The target was a HicA family toxin from Methanosarcinaceae, part of a type II toxin-antitoxin system. The binder was a nanobody, numbered here sequentially along its chain.

Target sequence: MRYKCREIEHALKKKGFVEIRSHNHKKFYFQNRSGRFPIKTITSHSNPEYSGILLSQLIHQLHLSPEQFHDLIQCPLSKEKLEEIYVSKFSK

Starting nanobody: QVQLVESGGGLVQPGGRLRLSCAASGFTFSRLLLQWYRQSPGTERELVAAISRSGNGTDYGDSVKGRFTISRDNAKTTVYLEMNSLKPEDTATYYCSALDDDDEYWGRGTQVTVSS

Predicted starting complex, target first:
């Protein structure tokens, strides 16, 4: 699996992540109207494509399977479905 | 406070070898994904090599694959880049980078110059 950094960033923003930009990287946090989730990842300004161990770490930080991550990028995984996944994993 | 300090850069002939070191302090080192990047003047910074937290996974940029080796020593809290068969195109400032769960950290870099 290989994804462009801009492709990942676009999908995260579209699916409900909040972006905070730093000098060398961007941080992405998931939140909804009920509050925070312990779900965050970063993307580097220095890494135009993600594959291998860098991609695996990013997917792990998002608490998704590789298949769910693919669906997030390719749009079958909607913002509403993503929220349902995260509520199921982290709500209490 | 956290710190990454690169060393081992220098001037070397084409075909030569160098070993870069990056000493990490203030981290829980075993939780870091470690990377080497490089940048020449007028170019974008590019990934050279990365090594997983466990040390079992490595990735390399296409231009250095087969010539460079990344490794880590958790006891010394140090990541290494062994550079063999060096070419003038490898001339750059080499940066150590560490990625934990929250942030990305950078060293100040070490210069490598490959010239006859």
């Amino acid at each position: 699996m290989r994804y462009k950094c801009r492709e990942i960033e676009h999908a995260l923003k579209k699916k409900g992540f909040v972006e905070i930009r730093s000098h060398n990287h961007k941080k992405f946090y998931f939140q909804n109207r009920s509050g925070r989730f312990p779900i965050k990842t970063i993307t580097s300004h220095s890494n135009p494509e993600y594959s291998g161990i860098l991609l695996s770490q990013l997917i792990h930080q998002l608490h998704l399977s590789p298949e769910q991550f693919h669906d997030l990028i390719q749009c079958p995984l909607s913002k509403e479905k993503l929220e349902e996944i995260y509520v199921s994993k982290f709500s209490k | 406070q956290v710190q990454l300090v690169e060393s081992g850069g220098g001037l070397v002939q084409p075909g030569g070898r160098l070993r870069l070191s990056c000493a990490a302090s203030g981290f829980t080192f075993s939780r870091l994904l470690l990377q080497w990047y490089r940048q020449s003047p007028g170019t974008e910074r590019e990934l050279v090599a990365a090594i997983s937290r466990s040390g079992n996974g490595t990735d390399y940029g296409d231009s250095v694959k087969g010539r460079f080796t990344i490794s880590r020593d958790n006891a010394k809290t140090t990541v290494y880049l062994e550079m063999n068969s060096l070419k003038p195109e490898d001339t750059a400032t080499y940066y150590c980078s560490a990625l934990d769960d929250d942030d990305e950290y950078w060293g100040r870099g070490t210069q490598v110059t490959v010239s006859s």

The target site combined a helical patch around I53, L54 and Q57, two strand lysines (K27 and K40), and loop residues including H25 and S44. The nanobody's CDR1 and CDR2 met the helix, while CDR3 reached the lysines and loops. All structures and binding effects came from scored computer models, and none was measured.

## Trial 1: Q35E/D59Y

With Q35E/D59Y, computed binding went down sharply. In the starting design, binder Q35 grazed target L54, while binder D59 lay against G52 and I53 and hydrogen-bonded to the I53 backbone. The variant could not be placed reliably. Losing that bond or putting a charge beside a leucine could each have been costly.

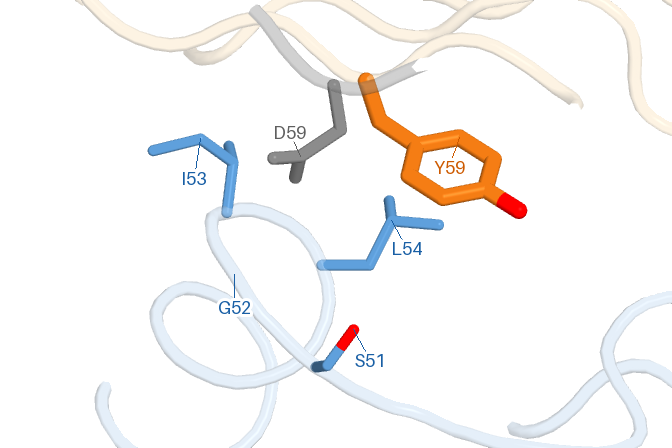
D59Y near target S51, G52, I53 and L54, with the old side chain gray, the new one orange and target residues blue. In every panel, a dashed line is a polar contact in that particular model; a bond that most other predictions lack is treated as absent in the text.

## Trial 2: G57N/D102E

G57N/D102E was inferior by the score. Binder G57 had only brushed target I53, and D102 in CDR3 formed a salt bridge with target K40. Glutamate keeps the charge but reaches farther, which may have disturbed that pairing. The variant's position was uncertain, however, and neither change was tested alone.

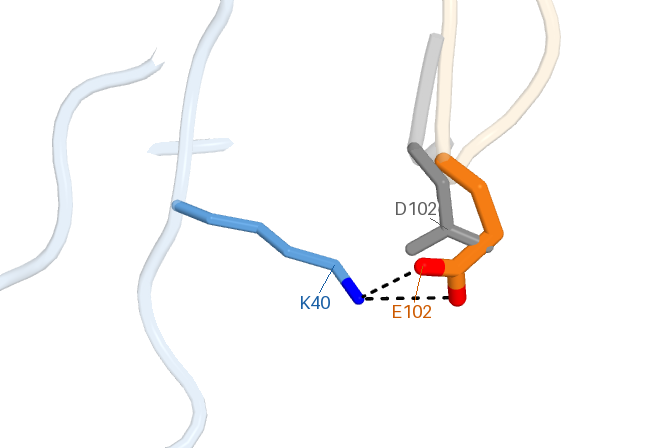
D102E beside target K40.

## Trial 3: A50D/R53T

The calculation strongly disfavored A50D/R53T, both in CDR2. Binder A50 had rested on target I53, and binder R53 lay at the fringe of target Q57 and Q61. No dependable complex emerged. Pressing a carboxylate against isoleucine was a plausible problem, since burying a charge costs it its water.

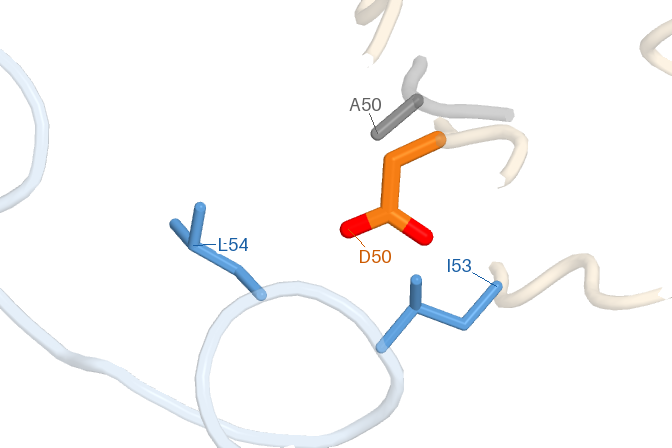
A50D near target I53 and L54.

## Trial 4: L33Y

L33Y was expected to hurt badly. This CDR1 leucine had nestled against I53, L54 and Q57 on the target helix, and the tyrosine variant found no convincing binding position. The long, rigid ring was probably too bulky for the space.

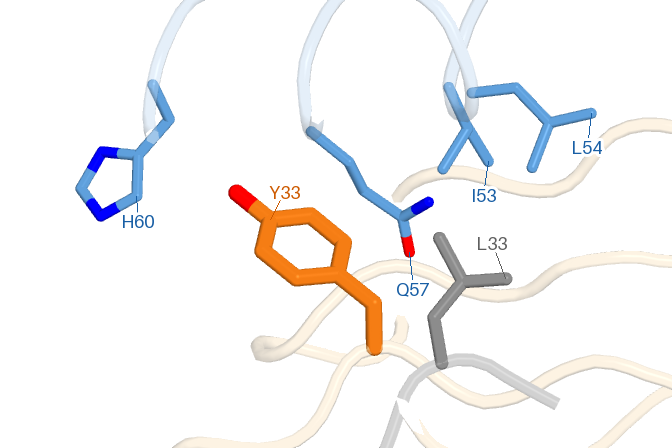
L33Y with target I53, L54, Q57 and H60.

## Trial 5: G57V/D103E

The predicted effect of G57V/D103E was strongly negative. Binder D103 had made a salt bridge with target K27, and G57 sat at the edge of target I53. The longer acid may have fitted poorly, or branched valine may have strained CDR2. Without a trustworthy model, the cause stayed open.

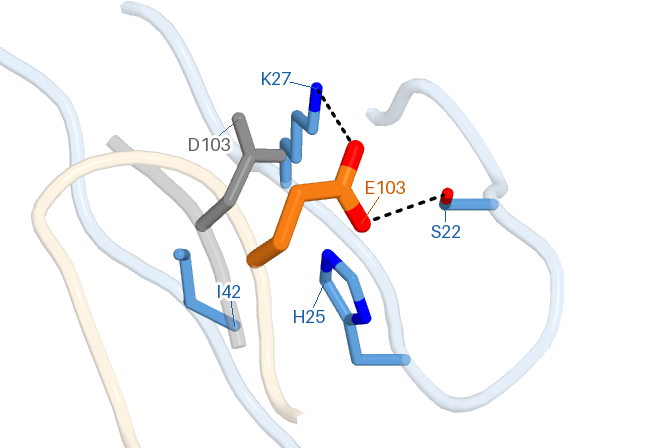
D103E among target S22, H25, K27 and I42.

## Trial 6: G57R/D103N

G57R/D103N was superior by the score and became the current lead. Where glycine had hardly reached target I53, arginine now lay against it, presumably using its hydrocarbon stem. Binder N103 traded the K27 salt bridge for hydrogen bonds to target K27 and H25, and also leaned on H25.

Elsewhere, binder L47 met target L54 and the binder D101 backbone bonded to target Q61, while binder A50 eased away from I53. Either change could have driven the gain, but the K27 salt bridge was evidently dispensable here.

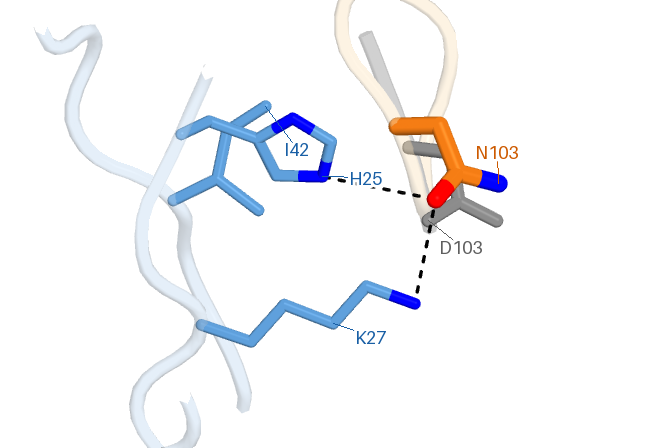
D103N with target H25, K27 and I42.

## Trial 7: R53D/R57D

Computed binding went down with R53D/R57D. Binder position 53 lost its faint touch on target Q57, while D57 still lay against target I53. Binder A50 regained I53, but the bond from the D101 backbone to target Q61 disappeared. That loss, or two new negative charges near a partly hydrophobic patch, may explain the decline.

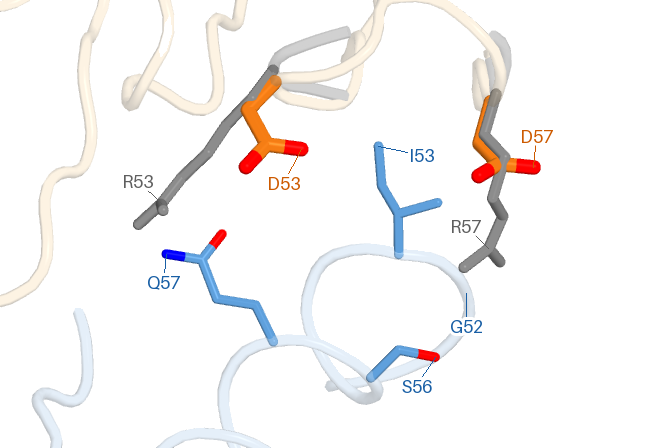
R57D and R53D near target G52, I53, S56 and Q57.

## Trial 8: E104T

E104T was far inferior to the current lead by the score. The CDR3 glutamate had lain against target H25 and S44 and hydrogen-bonded to S44. The variant had no well-defined placement. Threonine was probably too short to span the gap to these loops.

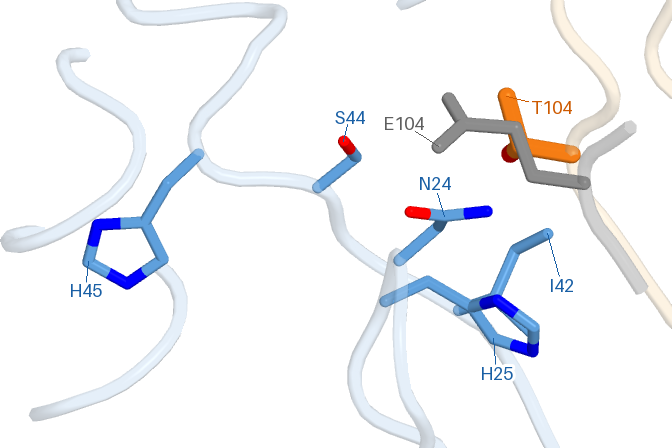
E104T near target N24, H25, I42, S44 and H45.

## Trial 9: I51Y/D100Y

The calculation came out heavily against I51Y/D100Y. Binder I51 had only skimmed target I53, as D100 had target Q61, and the new complex was too uncertain to interpret. Such faint contacts did not explain the drop, although two large rings might have distorted the binder's own loops.

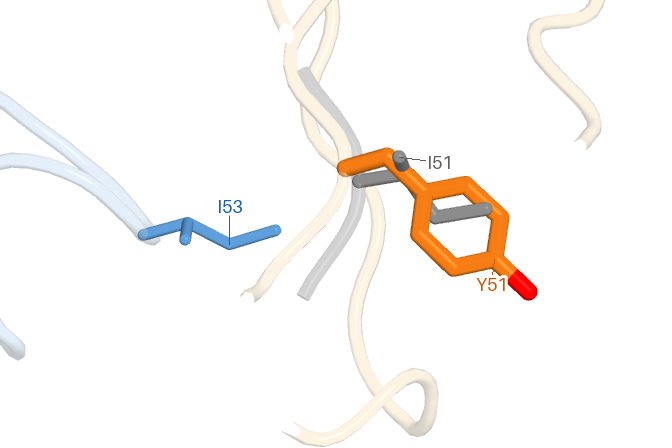
I51Y near target I53.

## Trial 10: D59L/D102T

D59L/D102T was expected to hurt severely. Leucine could not replace binder D59's hydrogen bond to the target I53 backbone, and threonine could not form D102's salt bridge with target K40. No reliable arrangement was found, consistent with losing polar anchors on both sides of the site.

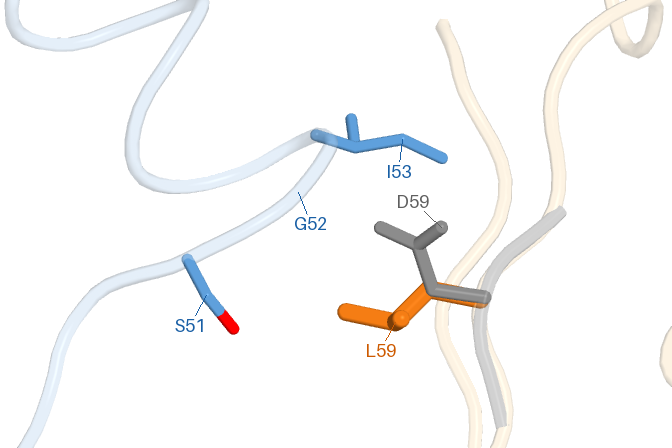
D59L, laid onto the earlier design's pose, near target S51, G52 and I53.

## Trial 11: R57P/N103F

For R57P/N103F, the predicted effect was large and negative. Binder R57 had covered target I53, and N103 had hydrogen-bonded to target H25 and K27. The variant's placement was doubtful. Proline restricts the backbone and phenylalanine lacks asparagine's bonding groups, so either could have been responsible.

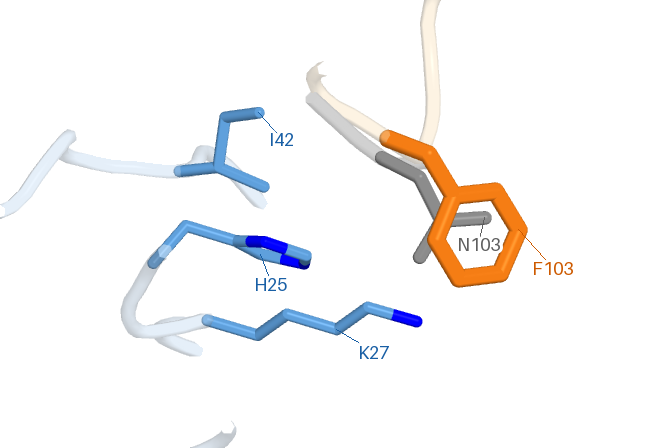
N103F with target H25, K27 and I42.

## Trial 12: L33I

The calculation favored L33I, which joined the current lead. Binder I33 kept leucine's contacts with target I53 and Q57 but gave up L54, so added contact did not explain the gain. Together with the tyrosine result, this suggested that a compact hydrophobic shape suited the spot.

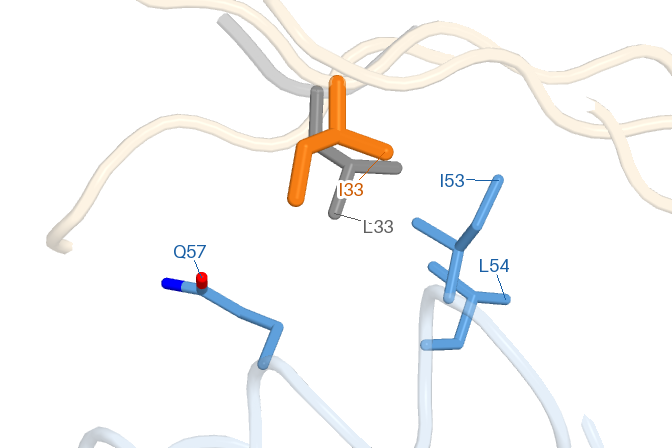
L33I against target I53, L54 and Q57.

## Trial 13: D59E/D102R

Computed binding fell steeply with D59E/D102R. Binder D59 had held the target I53 backbone, and D102 had paired with target K40. The model could not settle on a complex. Glutamate may have overshot the backbone bond, while arginine would be expected to repel the lysine.

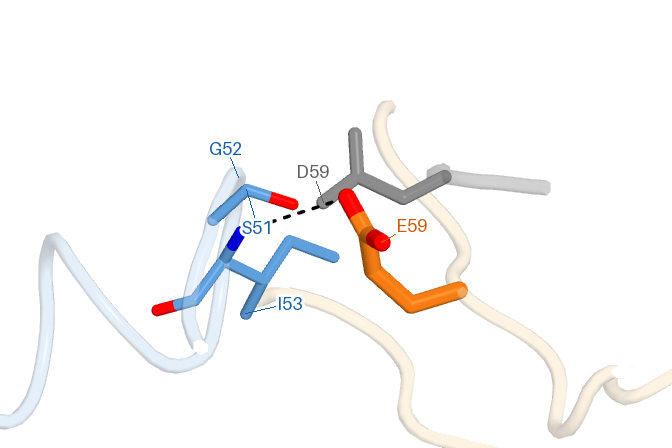
D59E near target S51, G52 and I53.

## Trial 14: A50L/D102P

A50L/D102P was markedly disfavored by the calculation. Binder A50 now only grazed target I53, while D102 still bridged to target K40. The variant lacked a credible binding position. Leucine may have crowded the helix, and proline both removed the charge and constrained CDR3.

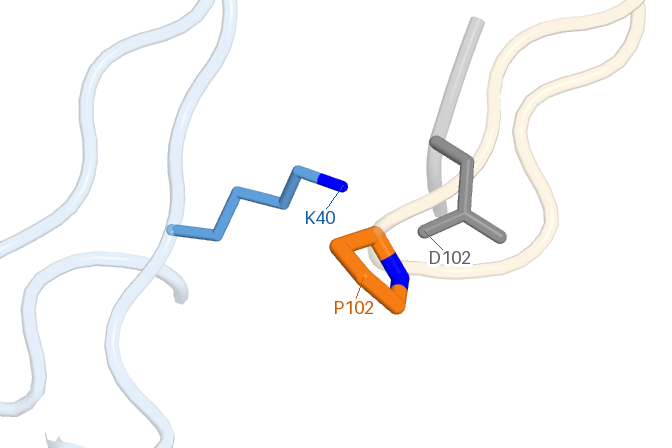
D102P beside target K40.

## Trial 15: R57L/D59M

By the score, R57L/D59M was much inferior. Both binder residues had contacted target I53, with D59 also bonding to its backbone. Two greasy side chains might seem a match for isoleucine, yet no secure placement resulted. Hydrophobic contact perhaps could not make up for the missing hydrogen bond.

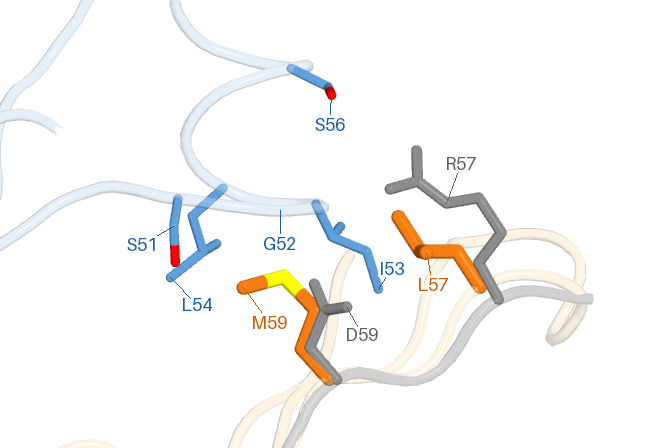
D59M and R57L, laid onto the earlier design's pose, near target S51, G52, I53, L54 and S56.

## Trial 16: S30R

The predicted effect of S30R was essentially neutral, and it was not kept. Neither serine nor arginine at this CDR1 position made lasting contact with the target, which probably left the added charge with little to do.

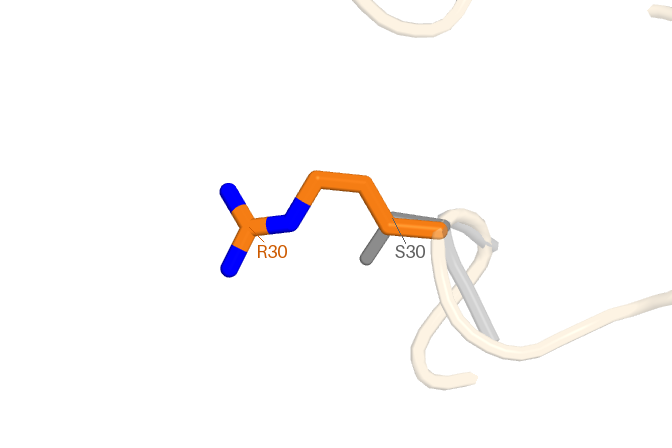
S30R, with no target residue close enough to be drawn.

## Trial 17: R31L/E104W

R31L/E104W was expected to help, and both changes were carried forward. Binder position 31 stayed clear of the target before and after. Binder W104 gave up glutamate's hydrogen bond to S44 but spread across target H25, T43, S44, N47, Y50 and L54.

In the framework, binder Y37 gained packing and a hydrogen bond with target N47, and binder E44 met target P48. Binder L99 lost target I42, and N103 lost its bond to target K27. The broad indole ring filling space between loops and helix was the likeliest explanation, though it was not tested alone.

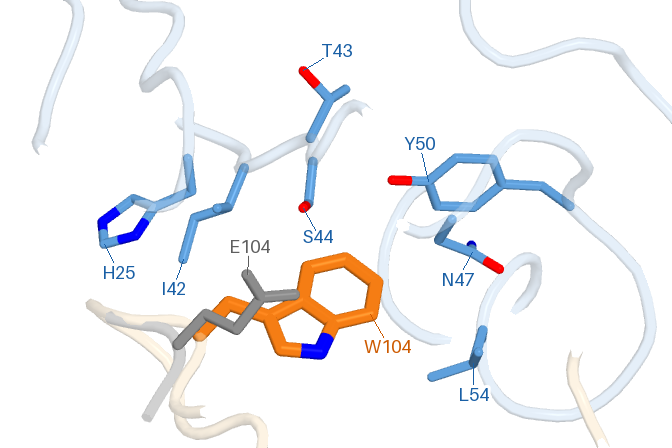
E104W among target H25, I42, T43, S44, N47, Y50 and L54.

## The resulting design

The best design carried R31L/L33I/G57R/D103N/E104W. It was far superior to the start by the score, with a confidently modelled interface.

Final nanobody: QVQLVESGGGLVQPGGRLRLSCAASGFTFSLLILQWYRQSPGTERELVAAISRSGNRTDYGDSVKGRFTISRDNAKTTVYLEMNSLKPEDTATYYCSALDDDNWYWGRGTQVTVSS

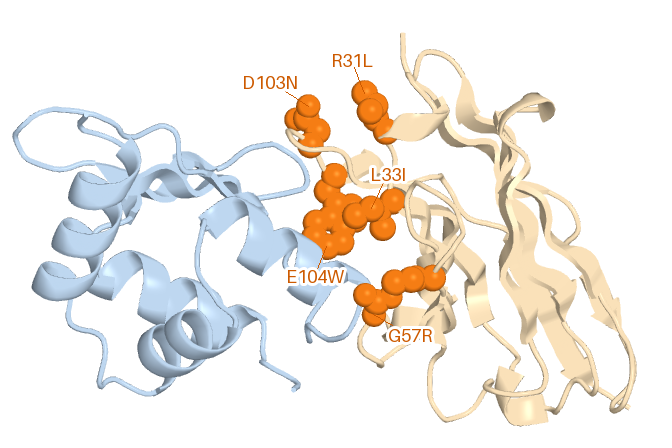
The final complex, with the target pale blue, the binder pale orange and side chains that differ from the start as orange spheres.

## What this target wants

At the target helix, the predictions favored compact hydrophobic packing, with isoleucine at binder position 33 and no tyrosine there. Binder R57 covered target I53, while Q35 and L47 met L54. Binder R53 and D101 supplied hydrogen bonds to target Q57, and the D101 backbone reached Q61.

At the target loops, they favored a large aromatic at binder position 104 beside a neutral hydrogen-bonding residue at 103, supported by framework Y37 and W106. Shortening 104 to threonine was strongly disfavored.

They also favored keeping two binder aspartates, D59 for the target I53 backbone and D102 for target K40. Every variant replacing either fared worse, even with glutamate, although each carried a second change. With the same caveat, the predictions argued against charge or bulk at binder position 50, and against paired acids at 53 and 57.